The target is a stress-response A/B barrel domain-containing protein from Pseudomonadota.

Target sequence: MIPNAKGADVSSISAAQRLNDELRAVGVERFTASDYKPGVVRHIVLFRYQDTVTAAQRQEITQRFLSLQKSQRNGARYIVSIDEGLQSSGEKADQGLQQGFLVTFRSEGDRNFYVGQPIVADPNFYDANHQAFKDFVGPLLARQGVLVFDYTVDQTASGA

Starting nanobody (VHH), numbered sequentially along the chain: QVQLQESGGGLVAAGGSLRLSCAASGNIDDILLTGWYRQAPGKERELVASIFSFGKTHYADSVKGRFTISRDNAKNTVYLAMASLKPEDTAVYYCAAQLIGYYPGKFNSPSAYQYWGQGTQVTVSS

In silico complex, binder last:
């Protein structure tokens, strides 16, 4: 079994590098278009807050994050849903992360528009509401108090 | 509800300076983007400069290097510092605000702004 050069190169490239390469290949308008790579995209965000963050502040952070669902592009909402909840697993594998948010999109283009910086630098092509939220919440997070994990759904196992 | 009040306009000689102020009141935490537009007689309203709540700025090519937009969060005021003024800068200058949650994809279009001030006249004599 001889791995081809394509497979070896893909295994060593970070997600950020791959997305930058995509952006350069198709241009920012296509990369952020609502029909760019259609599919269910899950954007998982987990927070750990600084010890000084109060319950009222956590409630404000939660409401502001949820309100991002109302963001529009081209006159319409583009975010399918945002769910949130507190860490409640007893498995001791949470790494101190306290609250989770799951953002769902209908395409990689909508995810790319939502995430924006650092990949998409032109504010005509990213969600400035999300950028404003990042600037609000950032100082309230503990050091290394954020985990972000994205995937496009490849397969689903269901009981139906 | 957001209310915007411009001030600082007036008559100035070419090469001079002015600083315009846009004081915001009401639900100011809802403001995502503040912009300065201008309209000369018989012309369409055009963007001069804009500043996001997170600090990123944008300038029209005609004013780059001469004008500076800035925010004072303690006073809820956005400023336009205008230097090296030219007769072609003569116009009514308007402050405008775009709210969080509304973003039509062209953030500098006048139609993307929900609230406008009443304008302040800037006249640059030759």
């Amino acid at each position: 079994m001889i791995p081809n050069a394509k497979g070896a190169d893909v295994s060593s490239i970070s997600a950020a590098q791959r997305l930058n390469d995509e952006l350069r290949a198709v241009g920012v308008e296509r990369f952020t278009a609502s029909d760019y790579k259609p599919g269910v995209v899950r954007h998982i965000v987990l927070f750990r807050y600084q010890d000084t963050v109060t319950a009222a502040q956590r409630q404000e952070i939660t409401q502001r994050f949820l309100s991002l669902q109302k963001s529009q592009r081209n006159g319409a909402r583009y975010i399918v849903s945002i769910d949130e909840g507190l860490q409640s697993s007893g498995e001791k594998a949470d790494q101190g992360l306290q609250q989770g948010f799951l953002v769902t999109f209908r395409s990689e283009g909508d995810r790319n528009f939502y995430v924006g910086q650092p990949i998409v630098a032109d504010p005509n092509f990213y969600d400035a509401n999300h950028q404003a939220f990042k600037d609000f919440v950032g100082p309230l997070l503990a050091r290394q108090g954020v985990l972000v994990f994205d995937y496009t759904v490849d397969q689903t196992a269901s009981g139906a | 509800q957001v209310q915007l009040q411009e001030s600082g306009g007036g008559l100035v000689a070419a090469g001079g300076s002015l600083r315009l102020s846009c004081a915001a009141s009401g639900n100011i935490d809802d403001i995502l983007l503040t912009g300065w537009y201008r309209q000369a007689p018989g012309k369409e309203r055009e963007l001069v400069a804009s500043i996001f709540s997170f600090g990123k700025t944008h300038y029209a090519d005609s004013v780059k290097g001469r004008f500076t937009i800035s925010r004072d969060n303690a006073k809820n005021t956005v400023y336009l510092a205008m230097a090296s003024l030219k007769p072609e800068d003569t116009a009514v200058y308007y402050c405008a605000a775009q709210l969080i949650g509304y973003y039509p994809g062209k953030f500098n279009s006048p139609s993307a702004y929900q609230y406008w001030g009443q304008g302040t006249q800037v006249t640059v004599s030759s």

All structures and binding effects here are computed, not measured.

## Variant 1: D30N

D30N removes a negative charge from CDR1 of the starting nanobody, our first template, which has no reliable pose from which to read contacts. The mutation makes no real difference to predicted binding, and the template stays. The variant is just as hard to place on the target.

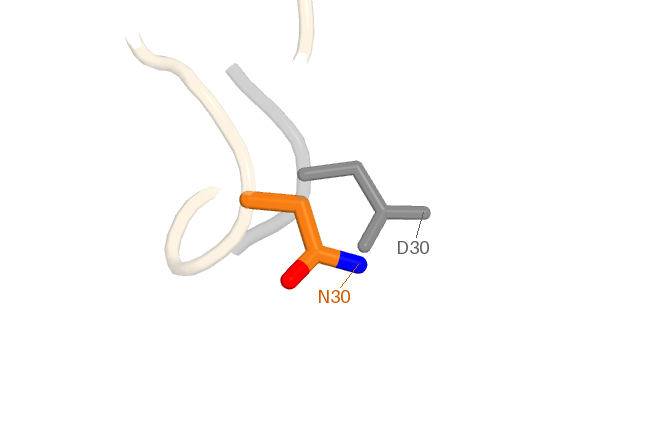
D30N, with no target residue near enough to draw; close-ups show the old side chain in gray, the new one in orange and target residues in blue. Each close-up shows one of several predicted models, with close polar atoms joined by dashes; the description keeps to bonds found in a majority of the models.

## Variant 2: L32Y

L32Y puts a larger, aromatic side chain in place of a CDR1 leucine whose partners are unknown. It yields a binder predicted to grip less firmly than the template, and is dropped. Docking remains uncertain, so no contact explains the loss.

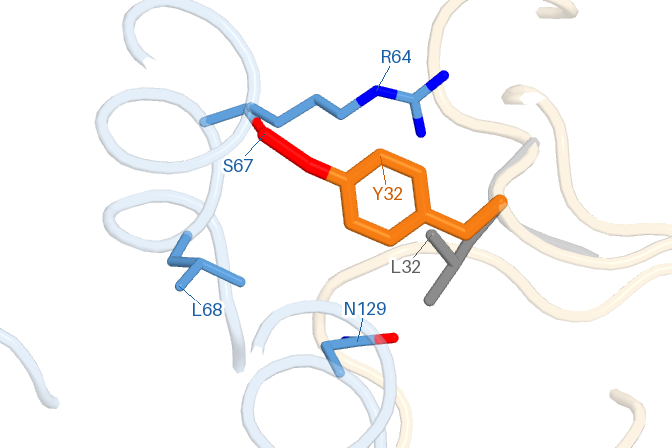
L32Y with target Arg64, Ser67, Leu68 and Asn129, the old binder overlaid on the new pose.

## Variant 3: F52M

F52M trades a CDR2 ring, with no established contacts, for a flexible hydrophobic chain. Grafting it onto the template loosens the predicted grip, so Phe52 stays. The ring's flat shape may matter, though there is no dependable pose to confirm it.

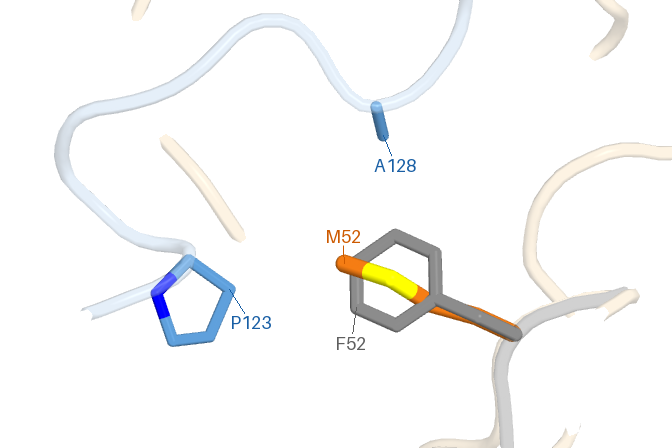
F52M with target Pro123 and Ala128.

## Variant 4: P104D

P104D replaces a CDR3 proline, its contacts unresolved, with an acid. This makes the nanobody bind worse in the prediction and is not kept. The pose is still unsettled, but proline restricts the backbone and may help hold the loop's shape.

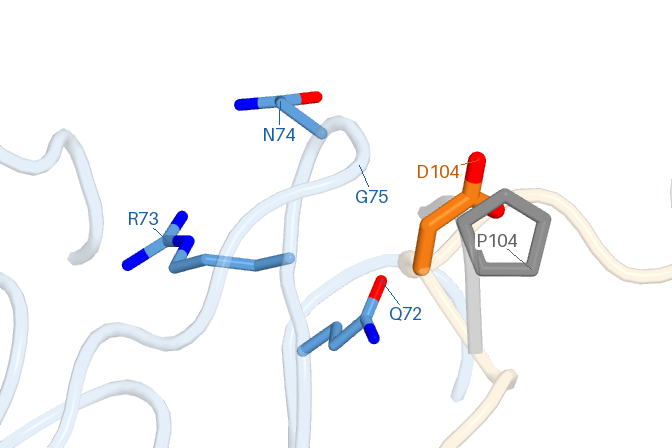
P104D with target Gln72, Arg73, Asn74 and Gly75.

## Variant 5: I100K

I100K brings a positive charge to a hydrophobic CDR3 position with no known partner. The resulting binder is expected to hold the target less firmly, and the template stands. A charge may be unwelcome here, although no trustworthy complex shows why.

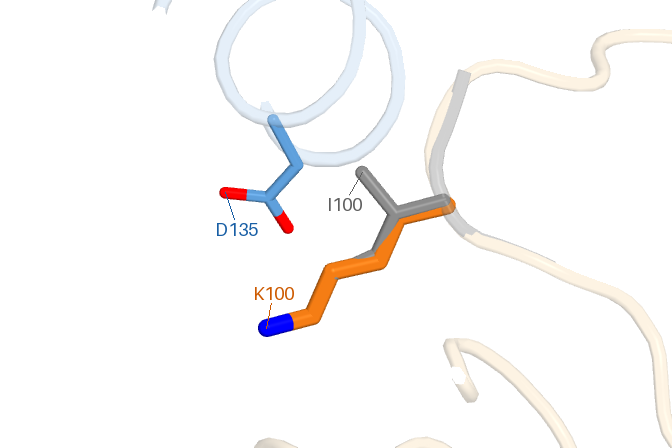
I100K with target Asp135, the old binder overlaid on the new pose.

## Variant 6: G105N

G105N adds a polar side chain at a CDR3 glycine whose place against the target is undefined. It leaves the predicted grip about unchanged and is not adopted. No clear pose emerges. Asparagine can take some of the backbone angles that glycine does, which may be why it is tolerated.

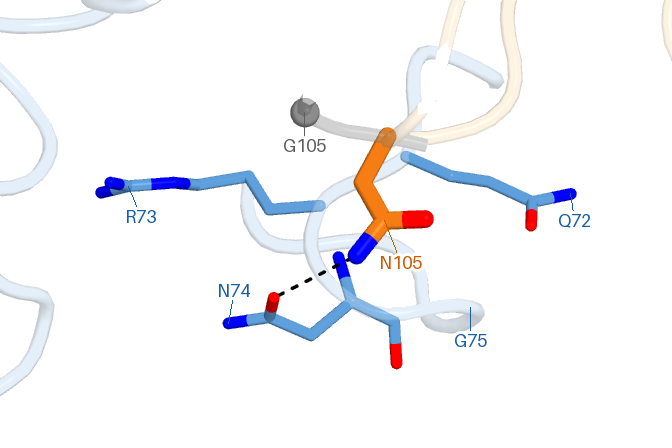
G105N with target Gln72, Arg73, Asn74 and Gly75.

## Variant 7: F54Y+L99I+G101S

F54Y+L99I+G101S adds a hydroxyl in CDR2, and a beta-branched residue and a small polar one in CDR3. None of the old residues has assignable contacts. Together the mutations worsen predicted binding and are discarded. The variant also docks ambiguously, and the loss cannot be pinned on one of them.

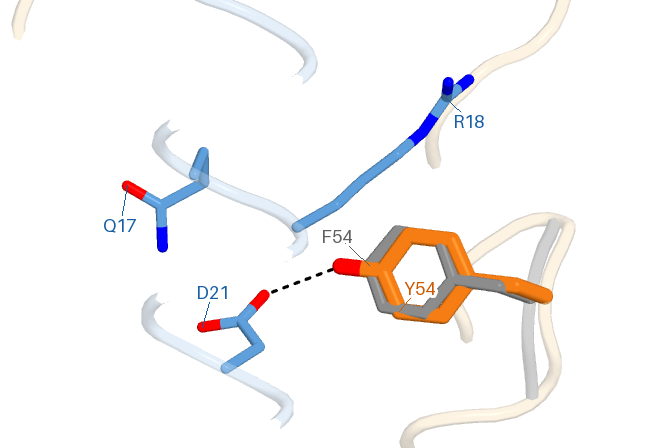
F54Y with target Gln17, Arg18 and Asp21, the old binder overlaid on the new pose.

## Variant 8: K106T

K106T shortens and neutralizes a CDR3 lysine with no identified partner. It yields a binder with a weaker computed hold, so the template is retained. Length or charge could be useful here, but the placement is too uncertain to tell.

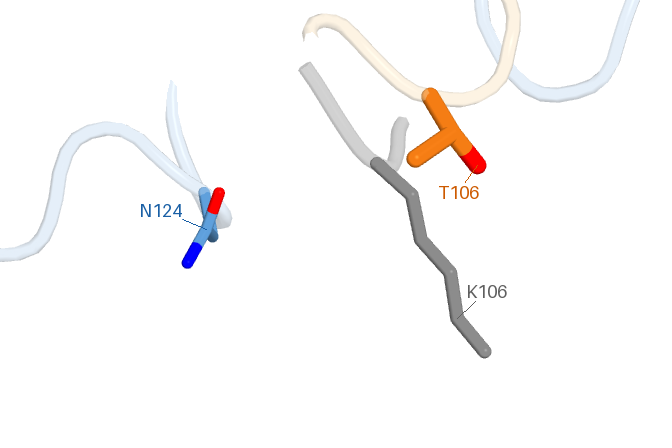
K106T with target Asn124.

## Variant 9: F52Y+L99G+K106L

F52Y+L99G+K106L adds a hydroxyl to a CDR2 ring, removes one CDR3 side chain and makes another hydrophobic. What the originals touch is unknown. Grafting the set onto the template weakens the predicted grip, and it is left out. With three changes and no settled pose, the cause stays open.

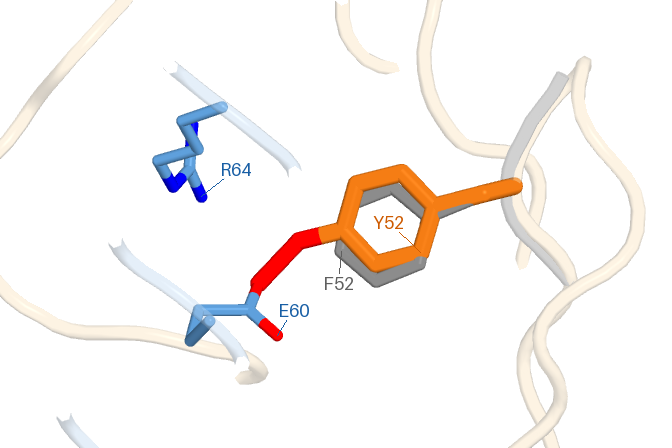
F52Y with target Glu60 and Arg64, the old binder overlaid on the new pose.

## Variant 10: F52L+L99F+F107S

F52L+L99F+F107S removes a ring from CDR2 and another from CDR3, and adds one at binder position 99, all at sites with unresolved contacts. The nanobody is predicted to bind worse, and none of these is carried forward. The model again offers no firm placement to explain it.

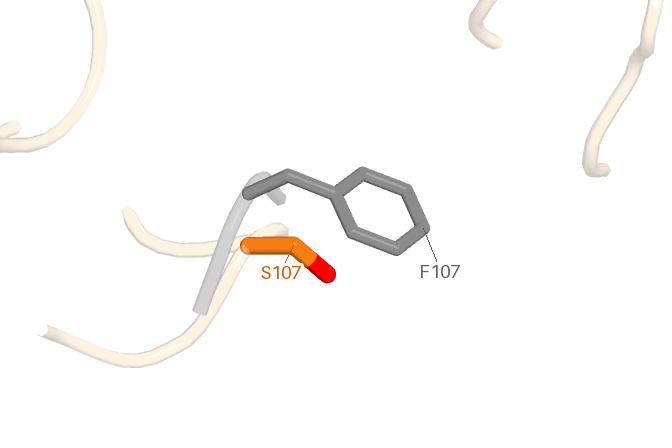
F107S, the old binder overlaid on the new pose, with no target residue near enough to draw.

## Variant 11: G101P

G101P swaps a flexible CDR3 glycine, not yet located on the target, for the most constrained residue. This binder is modelled to grip less firmly and is set aside. Its pose is unreliable, but proline may force an unsuitable bend, and it lacks a backbone NH for hydrogen bonding.

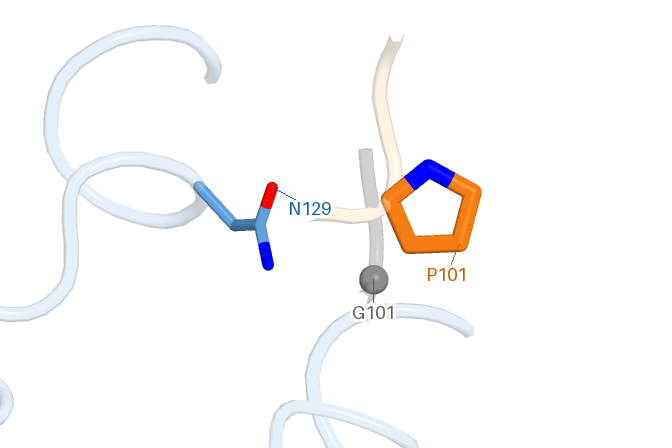
G101P with target Asn129.

## Variant 12: S53L+F54N+I100T

S53L+F54N+I100T enlarges a CDR2 serine and turns two hydrophobic residues polar, one in CDR2 and one in CDR3. None has known contacts. Adding these to the template loosens the predicted hold, so it stays as it is. Lost hydrophobic surface is a possible cause, unsupported by any clear pose.

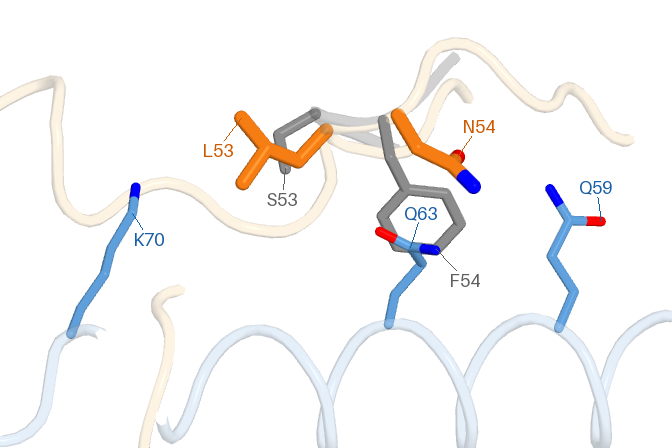
F54N and S53L with target Gln59, Gln63 and Lys70, the old binder overlaid on the new pose.

## Variant 13: G101F+Y103W+K106R

G101F+Y103W+K106R adds a ring to CDR3, enlarges another and exchanges one basic residue for another. The old residues have no defined partners. The combination improves predicted binding and becomes the template.

The nanobody now has a credible pose. Its Phe101 lies against target Ser67, Leu68, Lys70, Ser71 and Asn129, and its backbone hydrogen-bonds to Asn129 and to the backbone of Gln72. Binder Trp103 forms a backbone-to-backbone hydrogen bond with target Asn74, while Arg106 only grazes target Asn124. The Phe101 ring plausibly fills space between helical segments that glycine would leave empty, but no variant isolates its share of the gain.

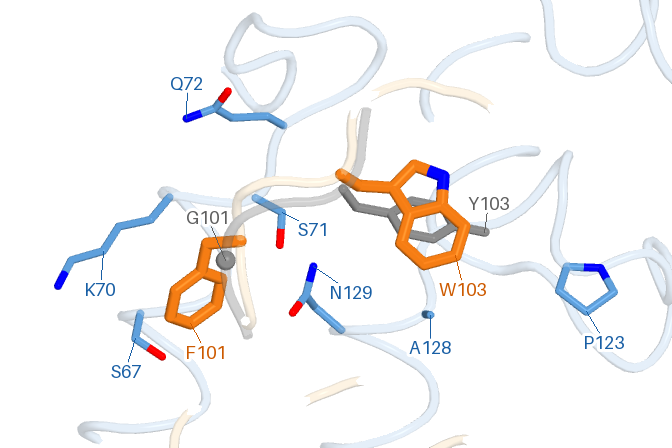
Y103W and G101F with target Ser67, Lys70, Ser71, Gln72, Pro123, Ala128 and Asn129.

## Variant 14: F54I

F54I replaces the CDR2 ring that rests on target Ala128, Gln131, Ala132 and Asp135 with a smaller, branched side chain. It yields a binder predicted to grip far less firmly, so Phe54 stays.

The pose becomes uncertain again. Those four target residues form one face of a helix, where the small alanines leave room for a flat ring. Isoleucine is also hydrophobic, so shape and reach seem to be what is missing. The earlier tyrosine and asparagine at this position came with other mutations and say little on their own.

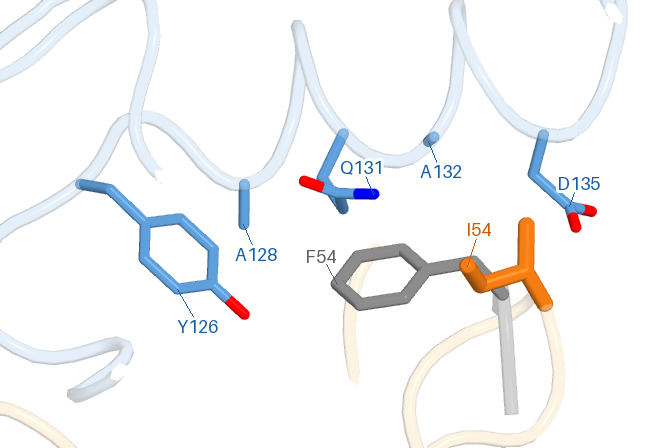
F54I with target Tyr126, Ala128, Gln131, Ala132 and Asp135, the variant overlaid on the earlier design's pose.

## Variant 15: I100L

I100L moves the branch point of a CDR3 side chain that just brushes target Asn129. Grafting it onto the template improves the predicted grip, and it is carried forward.

Leu100 lightly touches target Asn129 and Ala132. Elsewhere, binder Lys56 gains a hydrogen bond to the backbone of target Ala121, and binder Leu32 loses its packing against Asn129. The direct contacts are slight, so the gain may come from the loops seating differently. Leucine also keeps the position hydrophobic, unlike the lysine and threonine tried earlier.

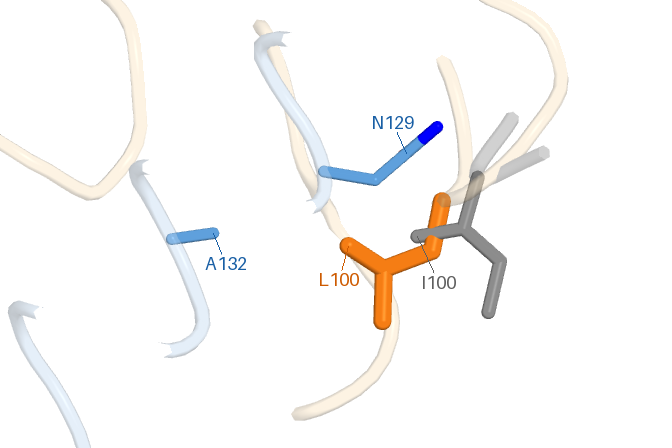
I100L with target Asn129 and Ala132.

## Variant 16: K56Y

K56Y changes the CDR2 lysine that hydrogen-bonds to the backbone of target Ala121 and leans on Pro123. The mutation makes the nanobody bind better in the prediction and joins the template.

Tyr56 keeps the Pro123 contact and gives up the hydrogen bond. Aromatic rings pack well against proline, which probably outweighs a bond made by a flexible lysine in competition with water.

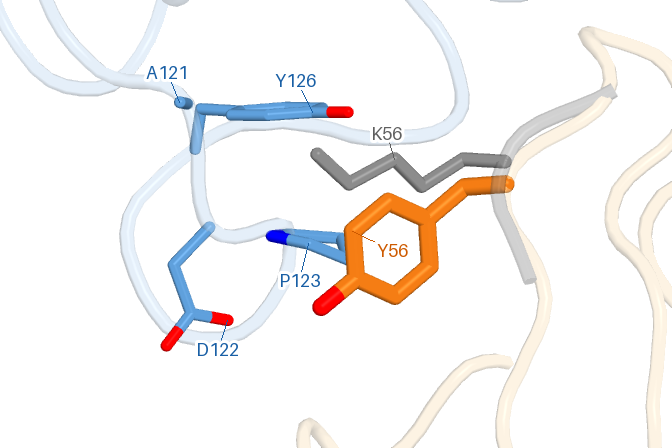
K56Y with target Ala121, Asp122, Pro123 and Tyr126.

## Variant 17: L33I

L33I alters the branching of a CDR1 leucine that has no consistent contact with the target. The resulting binder is expected to grip less firmly, so Leu33 is retained. Ile33 makes no lasting contact either, which leaves the loss unexplained by the interface. It may disturb how the binder's own loops pack.

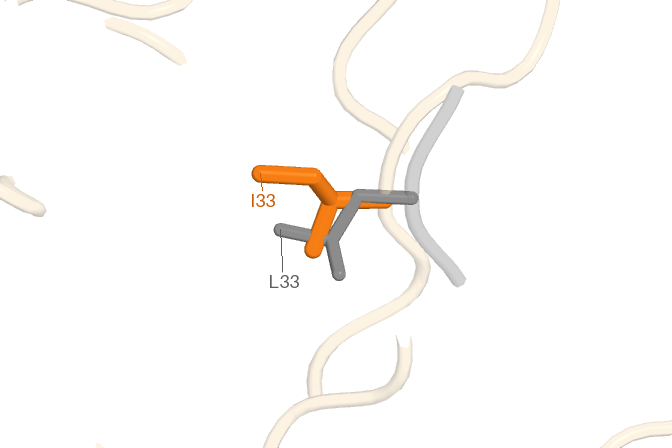
L33I, with no target residue near enough to draw.

## Variant 18: D29S

D29S removes the charge from a CDR1 aspartate that only skims target Arg64. It leaves the predicted grip essentially unchanged, and the template stays. Ser29 touches Arg64 just as lightly, suggesting that the opposite charges contribute little.

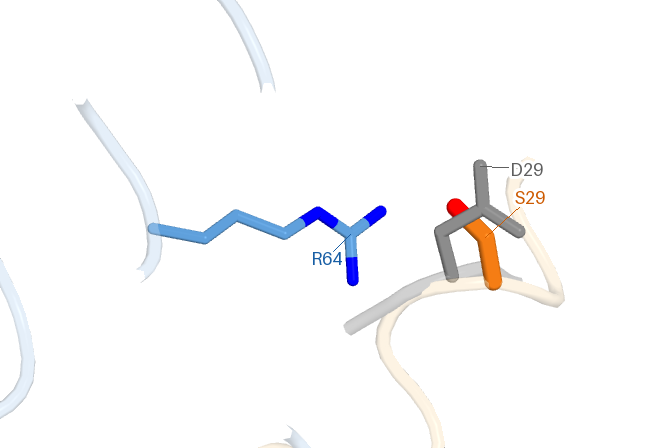
D29S with target Arg64.

## What the target wants from a binder

The best design is variant 16, carrying K56Y+I100L+G101F+Y103W+K106R. It is predicted to bind far better than the start, with a moderately confident interface.

Final sequence: QVQLQESGGGLVAAGGSLRLSCAASGNIDDILLTGWYRQAPGKERELVASIFSFGYTHYADSVKGRFTISRDNAKNTVYLAMASLKPEDTAVYYCAAQLLFYWPGRFNSPSAYQYWGQGTQVTVSS

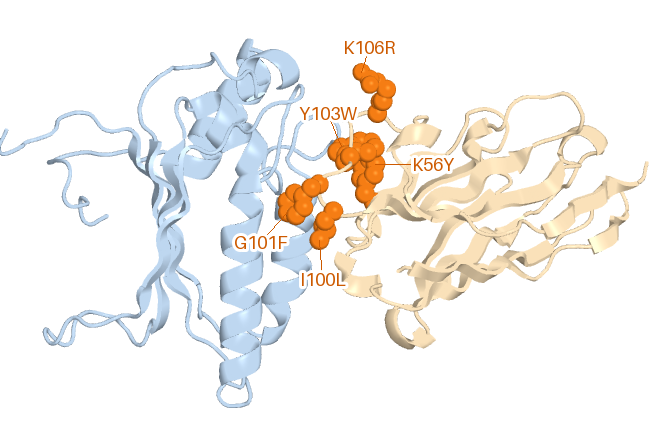
The final complex, with the target in pale blue, the binder in pale orange and side chains that differ from the start as orange spheres.

The predictions favor aromatic side chains spread over two helical segments of the target and an adjoining loop. Binder Phe54 covers target Tyr126, Ala128, Gln131, Ala132 and Asp135, and has the clearest evidence for needing a ring. Binder Phe101 spans target Ser67, Leu68, Lys70, Ser71 and Asn129, with a backbone hydrogen bond to Asn129.

Target Pro123 takes two more rings, from binder Phe52 and Tyr56. Target Ala128 is a hub, touched by binder Leu32, Phe52, Phe54 and Trp103. The bond from Trp103 to target Asn74 seen in variant 13 is not among the final contacts. Phe101, Trp103 and Arg106 are supported only as a set.

The predictions also favor leucine over isoleucine at binder position 100, and the reverse swap at 33 is costly even without direct contact. They argue against giving up the rings at 52 and 54. On the starting nanobody they also disfavor tyrosine at 32, lysine at 100, proline at 101, aspartate at 104 and threonine at 106. Neutralizing Asp29 or Asp30 changes little. Overall, the modelled gains go with larger or better-fitting, mostly nonpolar side chains, and none involves an added charge.